The binder covers a largely hydrophobic face of β-strands on the chaperone NapD, bordered by glutamates and a C-terminal loop. It is a nanobody, numbered sequentially along its chain, with binding loops CDR1 to CDR3. All structures and binding outcomes here are computed, not measured.

NapD sequence: MTAPPTRPDTAAGELHIASLLVQVRPDREAAVRTALAAMPGTEIALQERAKMVVTLEGPDEGWIAGRMSDIQHLDGVLAALLVFHHAGPAEAGAI

Starting nanobody: QVQLVESGGGSVQAGGSLRLSCAASGSTFRIYQMGWFRQAPGKEREGVAALIRSGGSTYYANSVKGRFTVSLDNAKNTVYLQMNSLKPEDTALYYCAAARYIFNVKPDEDAADYWGQGTQVTVSA

The two are predicted to dock like this:
Amino acid sequence: MTAPPTRPDTAAGELHIASLLVQVRPDREAAVRTALAAMPGTEIALQERAKMVVTLEGPDEGWIAGRMSDIQHLDGVLAALLVFHHAGPAEAGAI
Amino acid sequence: QVQLVESGGGSVQAGGSLRLSCAASGSTFRIYQMGWFRQAPGKEREGVAALIRSGGSTYYANSVKGRFTVSLDNAKNTVYLQMNSLKPEDTALYYCAAARYIFNVKPDEDAADYWGQGTQVTVSA
Repeated sequence: MTAPPTRPDTAAGELHIASLLVQVRPDREAAVRTALAAMPGTEIALQERAKMVVTLEGPDEGWIAGRMSDIQHLDGVLAALLVFHHAGPAEAGAI
Repeated sequence: QVQLVESGGGSVQAGGSLRLSCAASGSTFRIYQMGWFRQAPGKEREGVAALIRSGGSTYYANSVKGRFTVSLDNAKNTVYLQMNSLKPEDTALYYCAAARYIFNVKPDEDAADYWGQGTQVTVSA
């Protein structure tokens, strides 16, 4: 989908949710956590030692891809793999 | 922290209906998937139905498709399970579960971060 994003400032926009598996160098865990905490729309949902499940929440697929790239390029990140991606209406429930 | 409180369980004759509710409280901003599992005596716990908070995808186990409907009231942070045409094999302890991440629309028991205490559903012949 290359259409313009629905933008954060529209009520009818989309919400994209992604889950990443992120592997970090053991000696860089704290630094990577700090860097991820500074990224909007990004949360560590689970961490087991040097492995993290990171969730992304953003307005479109391009945003998700850009944030994945940002994470992959963090010093200490060995891999960042997309394992789930969902797009739906920003305010709608399942019904 | 998120707390899940189920309600609506009970006893009903086969063919009857029940509606389960699961009220979520606490910091629910990061809950992306909510759903229902059930466990009958002597059986493994199984996913029954689930939905993604931002709309769209729902999941139903094959055994309940067409009879059960999952829904979400975002304003109340409450997920419902409408159970129609109940059968004795639906007898189980039903659990509400919530996940801060999603690997599949089918709910993954190991990925669920928060669990309710369960509500009993008993369907008599």

Each step makes replacements in the nanobody and is compared with the parent sequence, the best design so far.

## Step 1

Q: What follows from serine 57 to alanine with phenylalanine 103 to tyrosine?

A: The pair is predicted to impair binding severely, and no reliable complex emerges. The parent's Phe103, in CDR3, rests on NapD's Ser19, Leu21, Val53 and Val83, a mostly nonpolar patch that may not accommodate a hydroxyl. Its Ser57 only grazes NapD's His86.

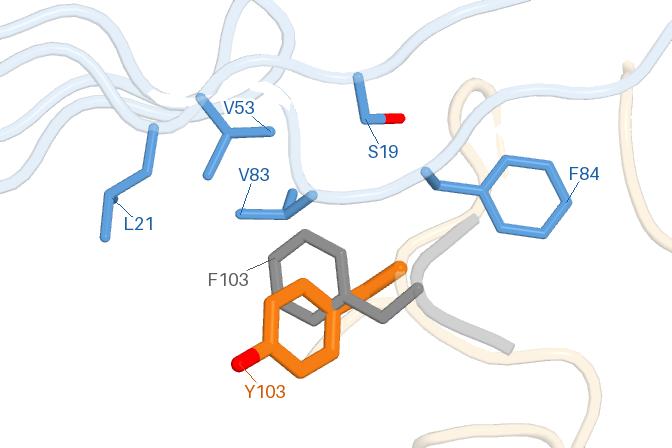
Phenylalanine 103 to tyrosine near NapD's Leu21, Val53 and Val83, with the old side chain gray, the new orange and the target blue. Only one of the repeated predictions is pictured each time, with dashes for its possible hydrogen bonds; the text follows the consensus of the predictions, so the two can differ.

## Step 2

Q: How does isoleucine 52 to valine with phenylalanine 103 to valine fare?

A: It is expected to reduce affinity. In CDR2, Val52 keeps NapD's His86 but loses its Phe84, while Val103 merely brushes the target. The binder's Ser54 also loses its hydrogen bond to His86. The shorter side chains probably leave gaps.

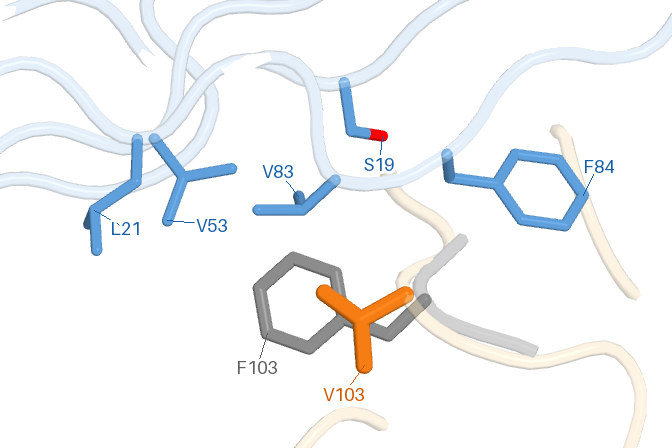
Phenylalanine 103 to valine near NapD's Leu21, Val53 and Val83.

## Step 3

Q: What does isoleucine 102 to valine do?

A: This replacement is predicted to be beneficial and is kept. Both residues hydrogen-bond through the backbone to NapD's Ser19 and lie against its Phe84, so local contacts do not explain the gain. Elsewhere, the binder's Arg30 adds a salt bridge to NapD's Glu57.

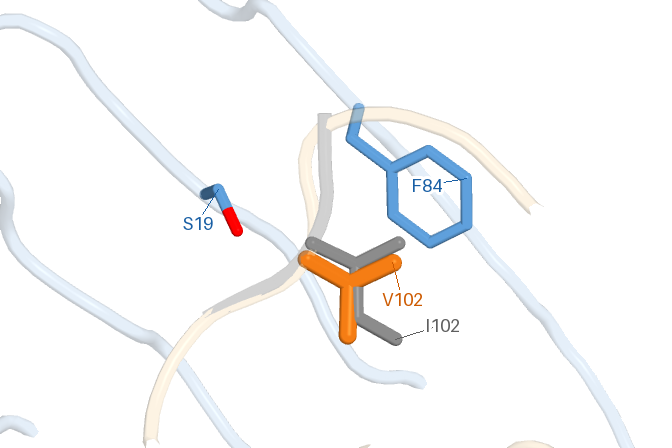
Isoleucine 102 to valine near NapD's Ser19 and Phe84.

## Step 4

Q: What happens with glycine 55 to serine?

A: It is predicted to be strongly deleterious, leaving the binder's placement uncertain. Gly55 in CDR2 skims NapD's His86, Gly88 and Pro89. The loop may need glycine's small size or backbone freedom.

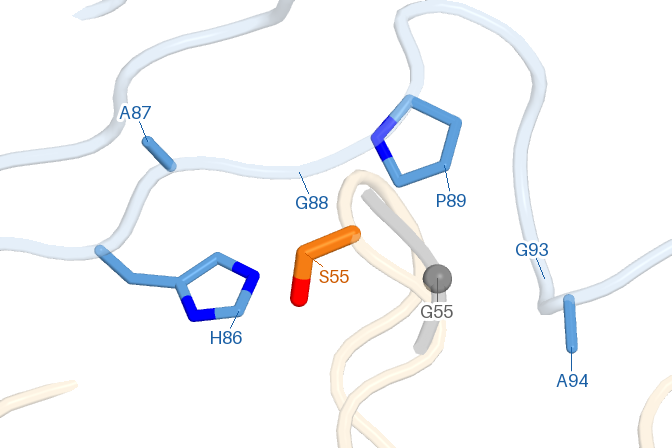
Glycine 55 to serine, overlaid on the parent's pose, near NapD's His86, Gly88 and Pro89.

## Step 5

Q: What comes of phenylalanine 29 to arginine with asparagine 104 to serine?

A: Together they are expected to enhance affinity, and both are retained. Phe29 in CDR1 has no lasting target contact, whereas Arg29 forms a salt bridge with NapD's Glu57. Position 104 grazes NapD's Phe84 either way. Charge pairing plausibly helps, though neither replacement is tested alone.

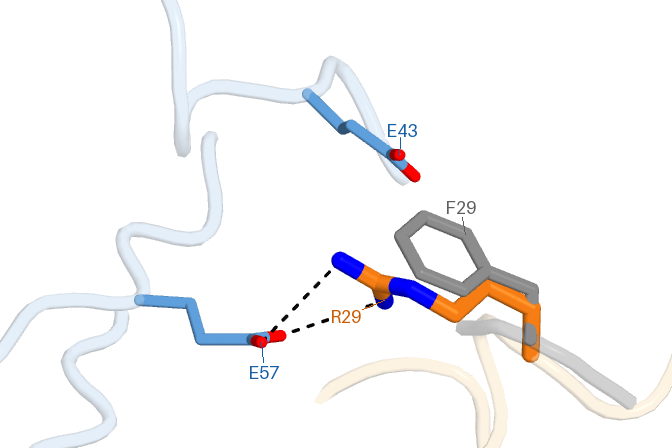
Phenylalanine 29 to arginine near NapD's Glu43 and Glu57.

## Step 6

Q: How about arginine 30 to serine with tyrosine 32 to threonine?

A: Binding is predicted to be greatly impaired, with no dependable arrangement of the partners. The parent's Arg30 pairs with NapD's Glu43, and its Tyr32 covers NapD's Ile17 and Thr55 while hydrogen-bonding to Glu57. Short side chains probably cannot reach these residues.

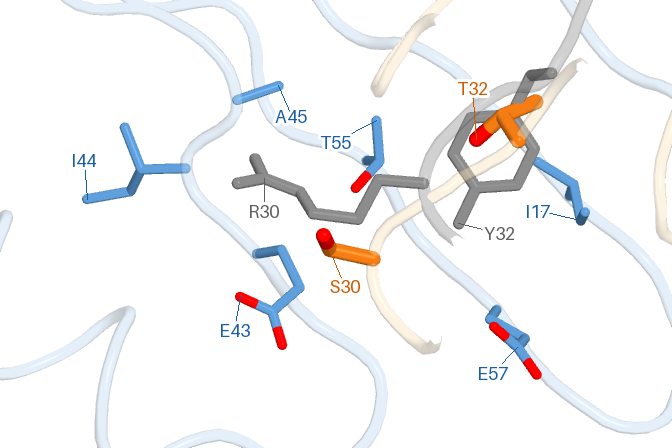
Arginine 30 to serine and tyrosine 32 to threonine near NapD's Ile17, Glu43, Thr55 and Glu57.

## Step 7

Q: What is the effect of tyrosine 101 to histidine?

A: This is expected to reduce affinity. Both rings sit against NapD's Ala45 and Val53, so the contacts offer no clear explanation. The smaller, more polar histidine may cover these nonpolar residues less well.

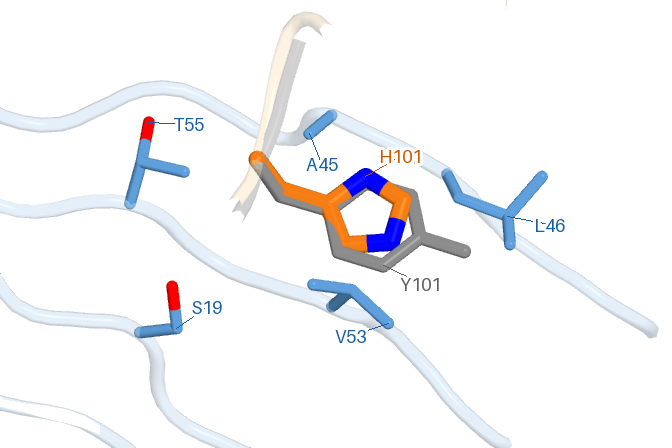
Tyrosine 101 to histidine near NapD's Ala45 and Val53.

## Step 8

Q: What follows from arginine 30 to threonine with arginine 53 to tyrosine?

A: The combination is predicted to be highly deleterious and yields no trustworthy complex. The parent's Arg30 and Arg53 form salt bridges with NapD's Glu43 and Glu57, respectively. Removing both charges may leave this acidic edge poorly matched.

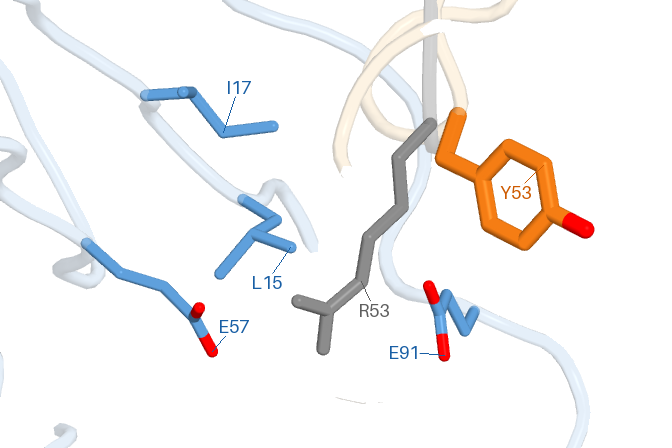
Arginine 53 to tyrosine, overlaid on the parent's pose, near NapD's Leu15, Ile17 and Glu57.

## Step 9

Q: How does tyrosine 101 to aspartate with phenylalanine 103 to tyrosine fare?

A: It is expected to reduce affinity sharply, and the binding geometry is unresolved. The parent's rings both lean on NapD's Val53 and its neighbours. Burying a charge and a hydroxyl there would probably be costly.

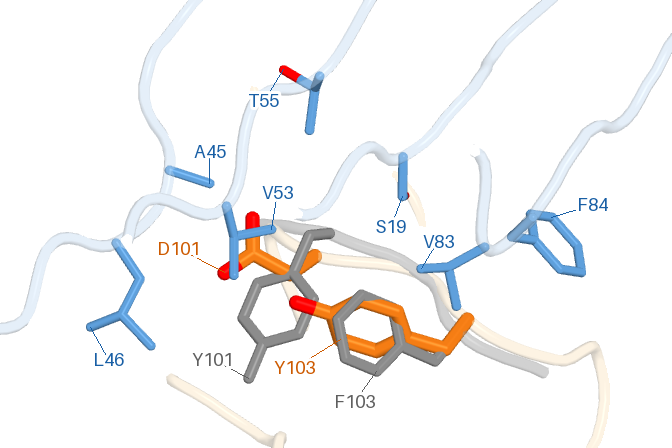
Tyrosine 101 to aspartate and phenylalanine 103 to tyrosine, overlaid on the parent's pose, near NapD's Ala45, Val53 and Val83.

## Step 10

Q: What does valine 102 to tyrosine do?

A: It is predicted to impair binding heavily, with no convincing placement of the binder. Val102 lies against NapD's Phe84 while its backbone bonds to Ser19. A site that accepts valine and isoleucine may lack room for a ring.

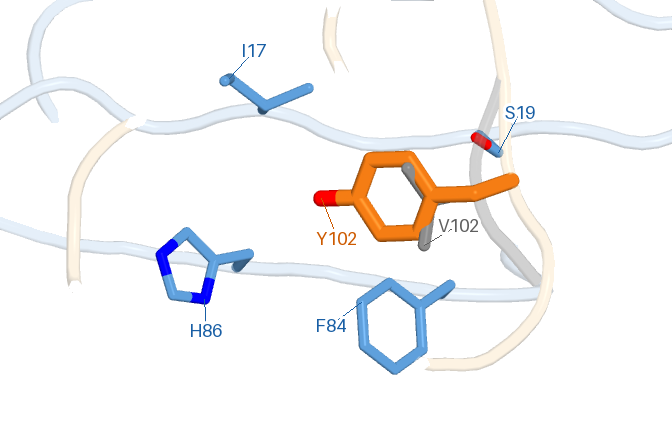
Valine 102 to tyrosine near NapD's Ser19 and Phe84.

## Step 11

Q: What happens with tyrosine 101 to isoleucine and phenylalanine 103 to isoleucine?

A: They are predicted to be strongly deleterious. Ile101 still meets NapD's Ala45 and Val53 and adds Leu46, but Ile103 only brushes NapD's Val83 and Phe84. The binder's Arg100 stops resting on Ala45, although its Asn74 gains a hydrogen bond to NapD's Glu91 backbone. Hydrophobicity alone seems insufficient without the rings' shape.

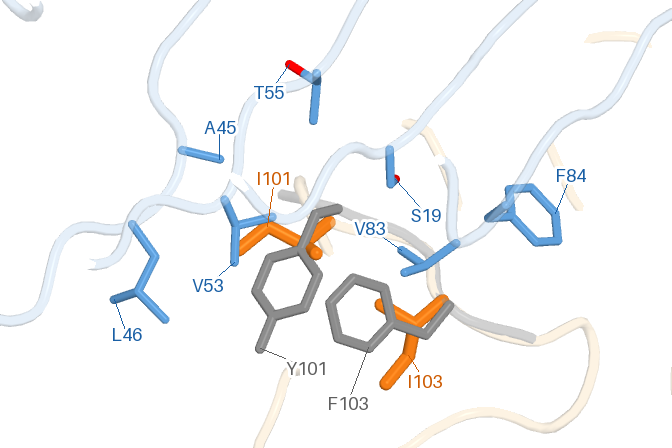
Tyrosine 101 to isoleucine and phenylalanine 103 to isoleucine near NapD's Ala45, Val53 and Val83.

## Step 12

Q: What comes of isoleucine 52 to glycine with phenylalanine 103 to tryptophan?

A: This pair is expected to reduce affinity greatly, and no reliable complex forms in the model. Glycine removes the side chain covering NapD's Phe84 and His86, while tryptophan may overfill the patch around its Leu21. Either could be responsible.

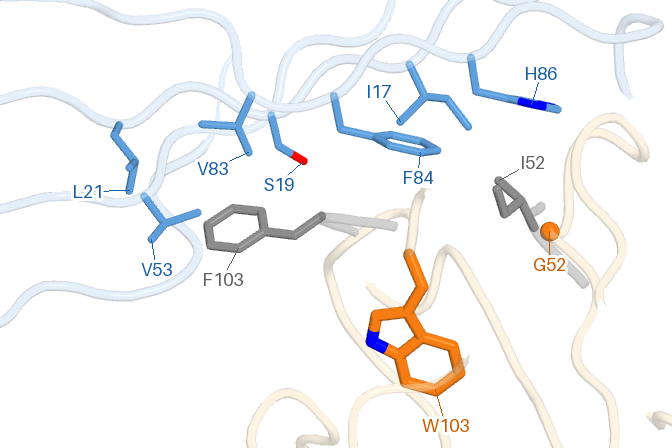
Isoleucine 52 to glycine and phenylalanine 103 to tryptophan, overlaid on the parent's pose, near NapD's Leu21, Phe84 and His86.

## Step 13

Q: What is the effect of tyrosine 32 to arginine?

A: The replacement is predicted to impair binding. Arg32 keeps contact with NapD's Ile17 and forms salt bridges with Glu43 and Glu57, but loses Thr55. With other arginines nearby, tyrosine's ring may be worth more than extra charge.

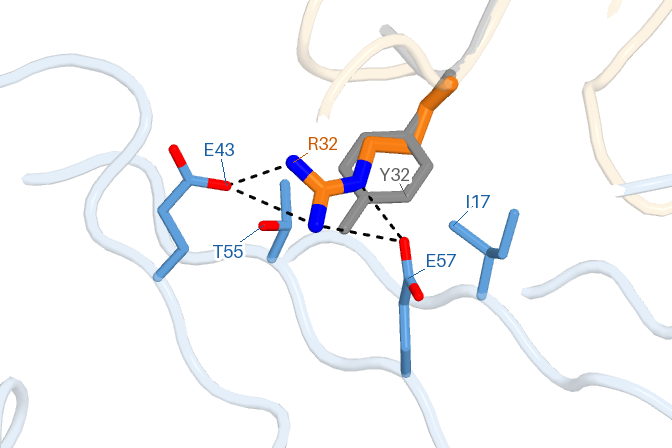
Tyrosine 32 to arginine near NapD's Ile17, Glu43, Thr55 and Glu57.

## Step 14

Q: How about arginine 30 to serine with serine 54 to lysine?

A: The result is predicted to be highly deleterious. Ser30 drops out of the interface, giving up the salt bridge to NapD's Glu43. Lys54 keeps NapD's Leu15 and pairs with Glu57, which apparently does not compensate.

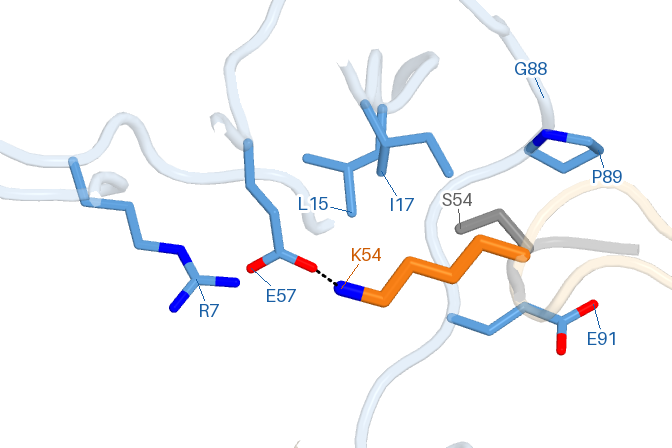
Serine 54 to lysine near NapD's Leu15 and Glu57.

## Step 15

Q: What follows from arginine 53 to leucine with serine 54 to histidine?

A: They are predicted to improve binding and enter the parent sequence. Leu53 trades a salt bridge with NapD's Glu57 for nonpolar contact with its Ile95. Where Ser54 meets only NapD's Leu15, His54 adds Ile17 and Ala92, a backbone hydrogen bond to His86, and hydrogen bonds to the backbone of Pro89 and Ala90. The binder's Tyr32 also settles against Glu57. Engaging the C-terminal loop probably helps, but the credit cannot be divided.

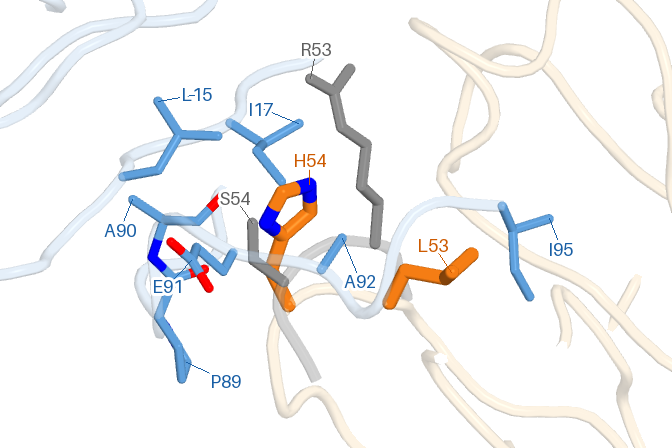
Arginine 53 to leucine and serine 54 to histidine near NapD's Leu15, Pro89, Ala90 and Ile95.

## Step 16

Q: How does glycine 56 to proline with tyrosine 101 to leucine fare?

A: Binding is predicted to be severely impaired, and the binder's position is uncertain. Gly56 skims NapD's His86, and proline may distort CDR2 there. Leucine removes the ring lying on NapD's Ala45, Leu46 and Val53.

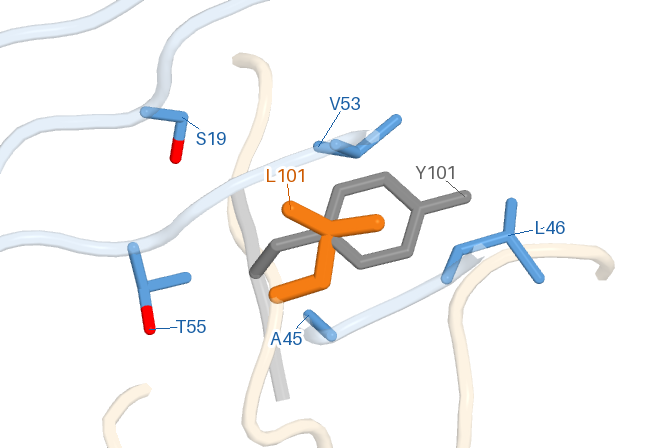
Tyrosine 101 to leucine near NapD's Ala45, Leu46 and Val53.

## Step 17

Q: What happens with methionine 34 to tyrosine and histidine 54 to tyrosine?

A: These replacements are expected to reduce affinity substantially. Tyr34 loses methionine's contact with NapD's Ile95. Tyr54 still lies along the C-terminal loop but lacks histidine's hydrogen bonds to NapD's Pro89 and Ala90, and its contact with Ile17. The binder's Arg29 also loses a salt bridge, by now with NapD's Glu43.

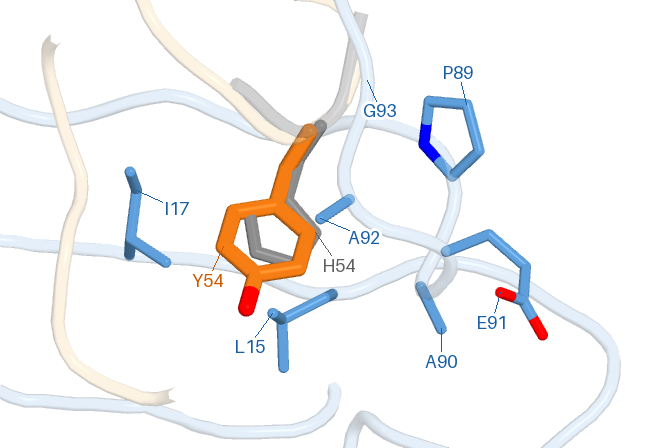
Histidine 54 to tyrosine near NapD's Leu15, Pro89, Ala90 and Ala92.

## Step 18

Q: What comes of glycine 55 to isoleucine with arginine 100 to tyrosine?

A: The pair is predicted to be strongly deleterious, giving no dependable complex. Isoleucine may crowd CDR2 beside NapD's His86 and Pro89, while tyrosine displaces an arginine that rests on NapD's Ala45 and hydrogen-bonds to its backbone.

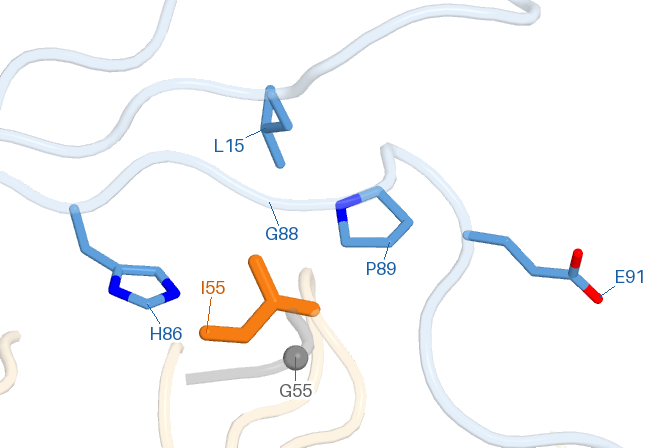
Glycine 55 to isoleucine near NapD's His86, Gly88 and Pro89.

## What NapD wants from a binder

The best design comes from step 15, carrying Arg29, Leu53, His54, Val102 and Ser104. It has a confidently modelled interface and is expected to enhance affinity greatly over the start.

Final nanobody: QVQLVESGGGSVQAGGSLRLSCAASGSTRRIYQMGWFRQAPGKEREGVAALILHGGSTYYANSVKGRFTVSLDNAKNTVYLQMNSLKPEDTALYYCAAARYVFSVKPDEDAADYWGQGTQVTVSA

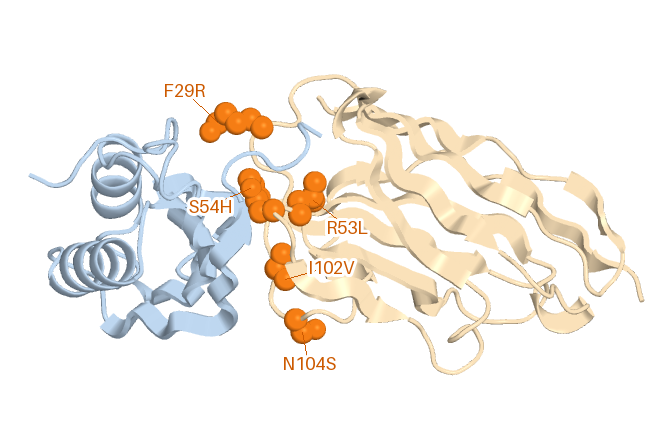
The final complex, with NapD pale blue, the nanobody pale orange and the replaced side chains as orange spheres.

On the hydrophobic strands, the predictions favor the binder's Tyr101 and Phe103 over NapD's Val53 and its neighbours, with compact Val102 and Ile52 against NapD's Phe84. At the acidic edge, they favor arginines at binder positions 29 and 30 facing NapD's Glu43 and Glu57, with aromatic Tyr32 alongside. Toward the C-terminal loop, they favor nonpolar Leu53 and Met34 and hydrogen-bonding His54.

They disfavor a side chain at binder position 55, a bulky ring at 102, histidine at 101 and arginine at 32. Every design that replaces Arg30 or Phe103 is also predicted to bind less well, although those replacements always come paired with another.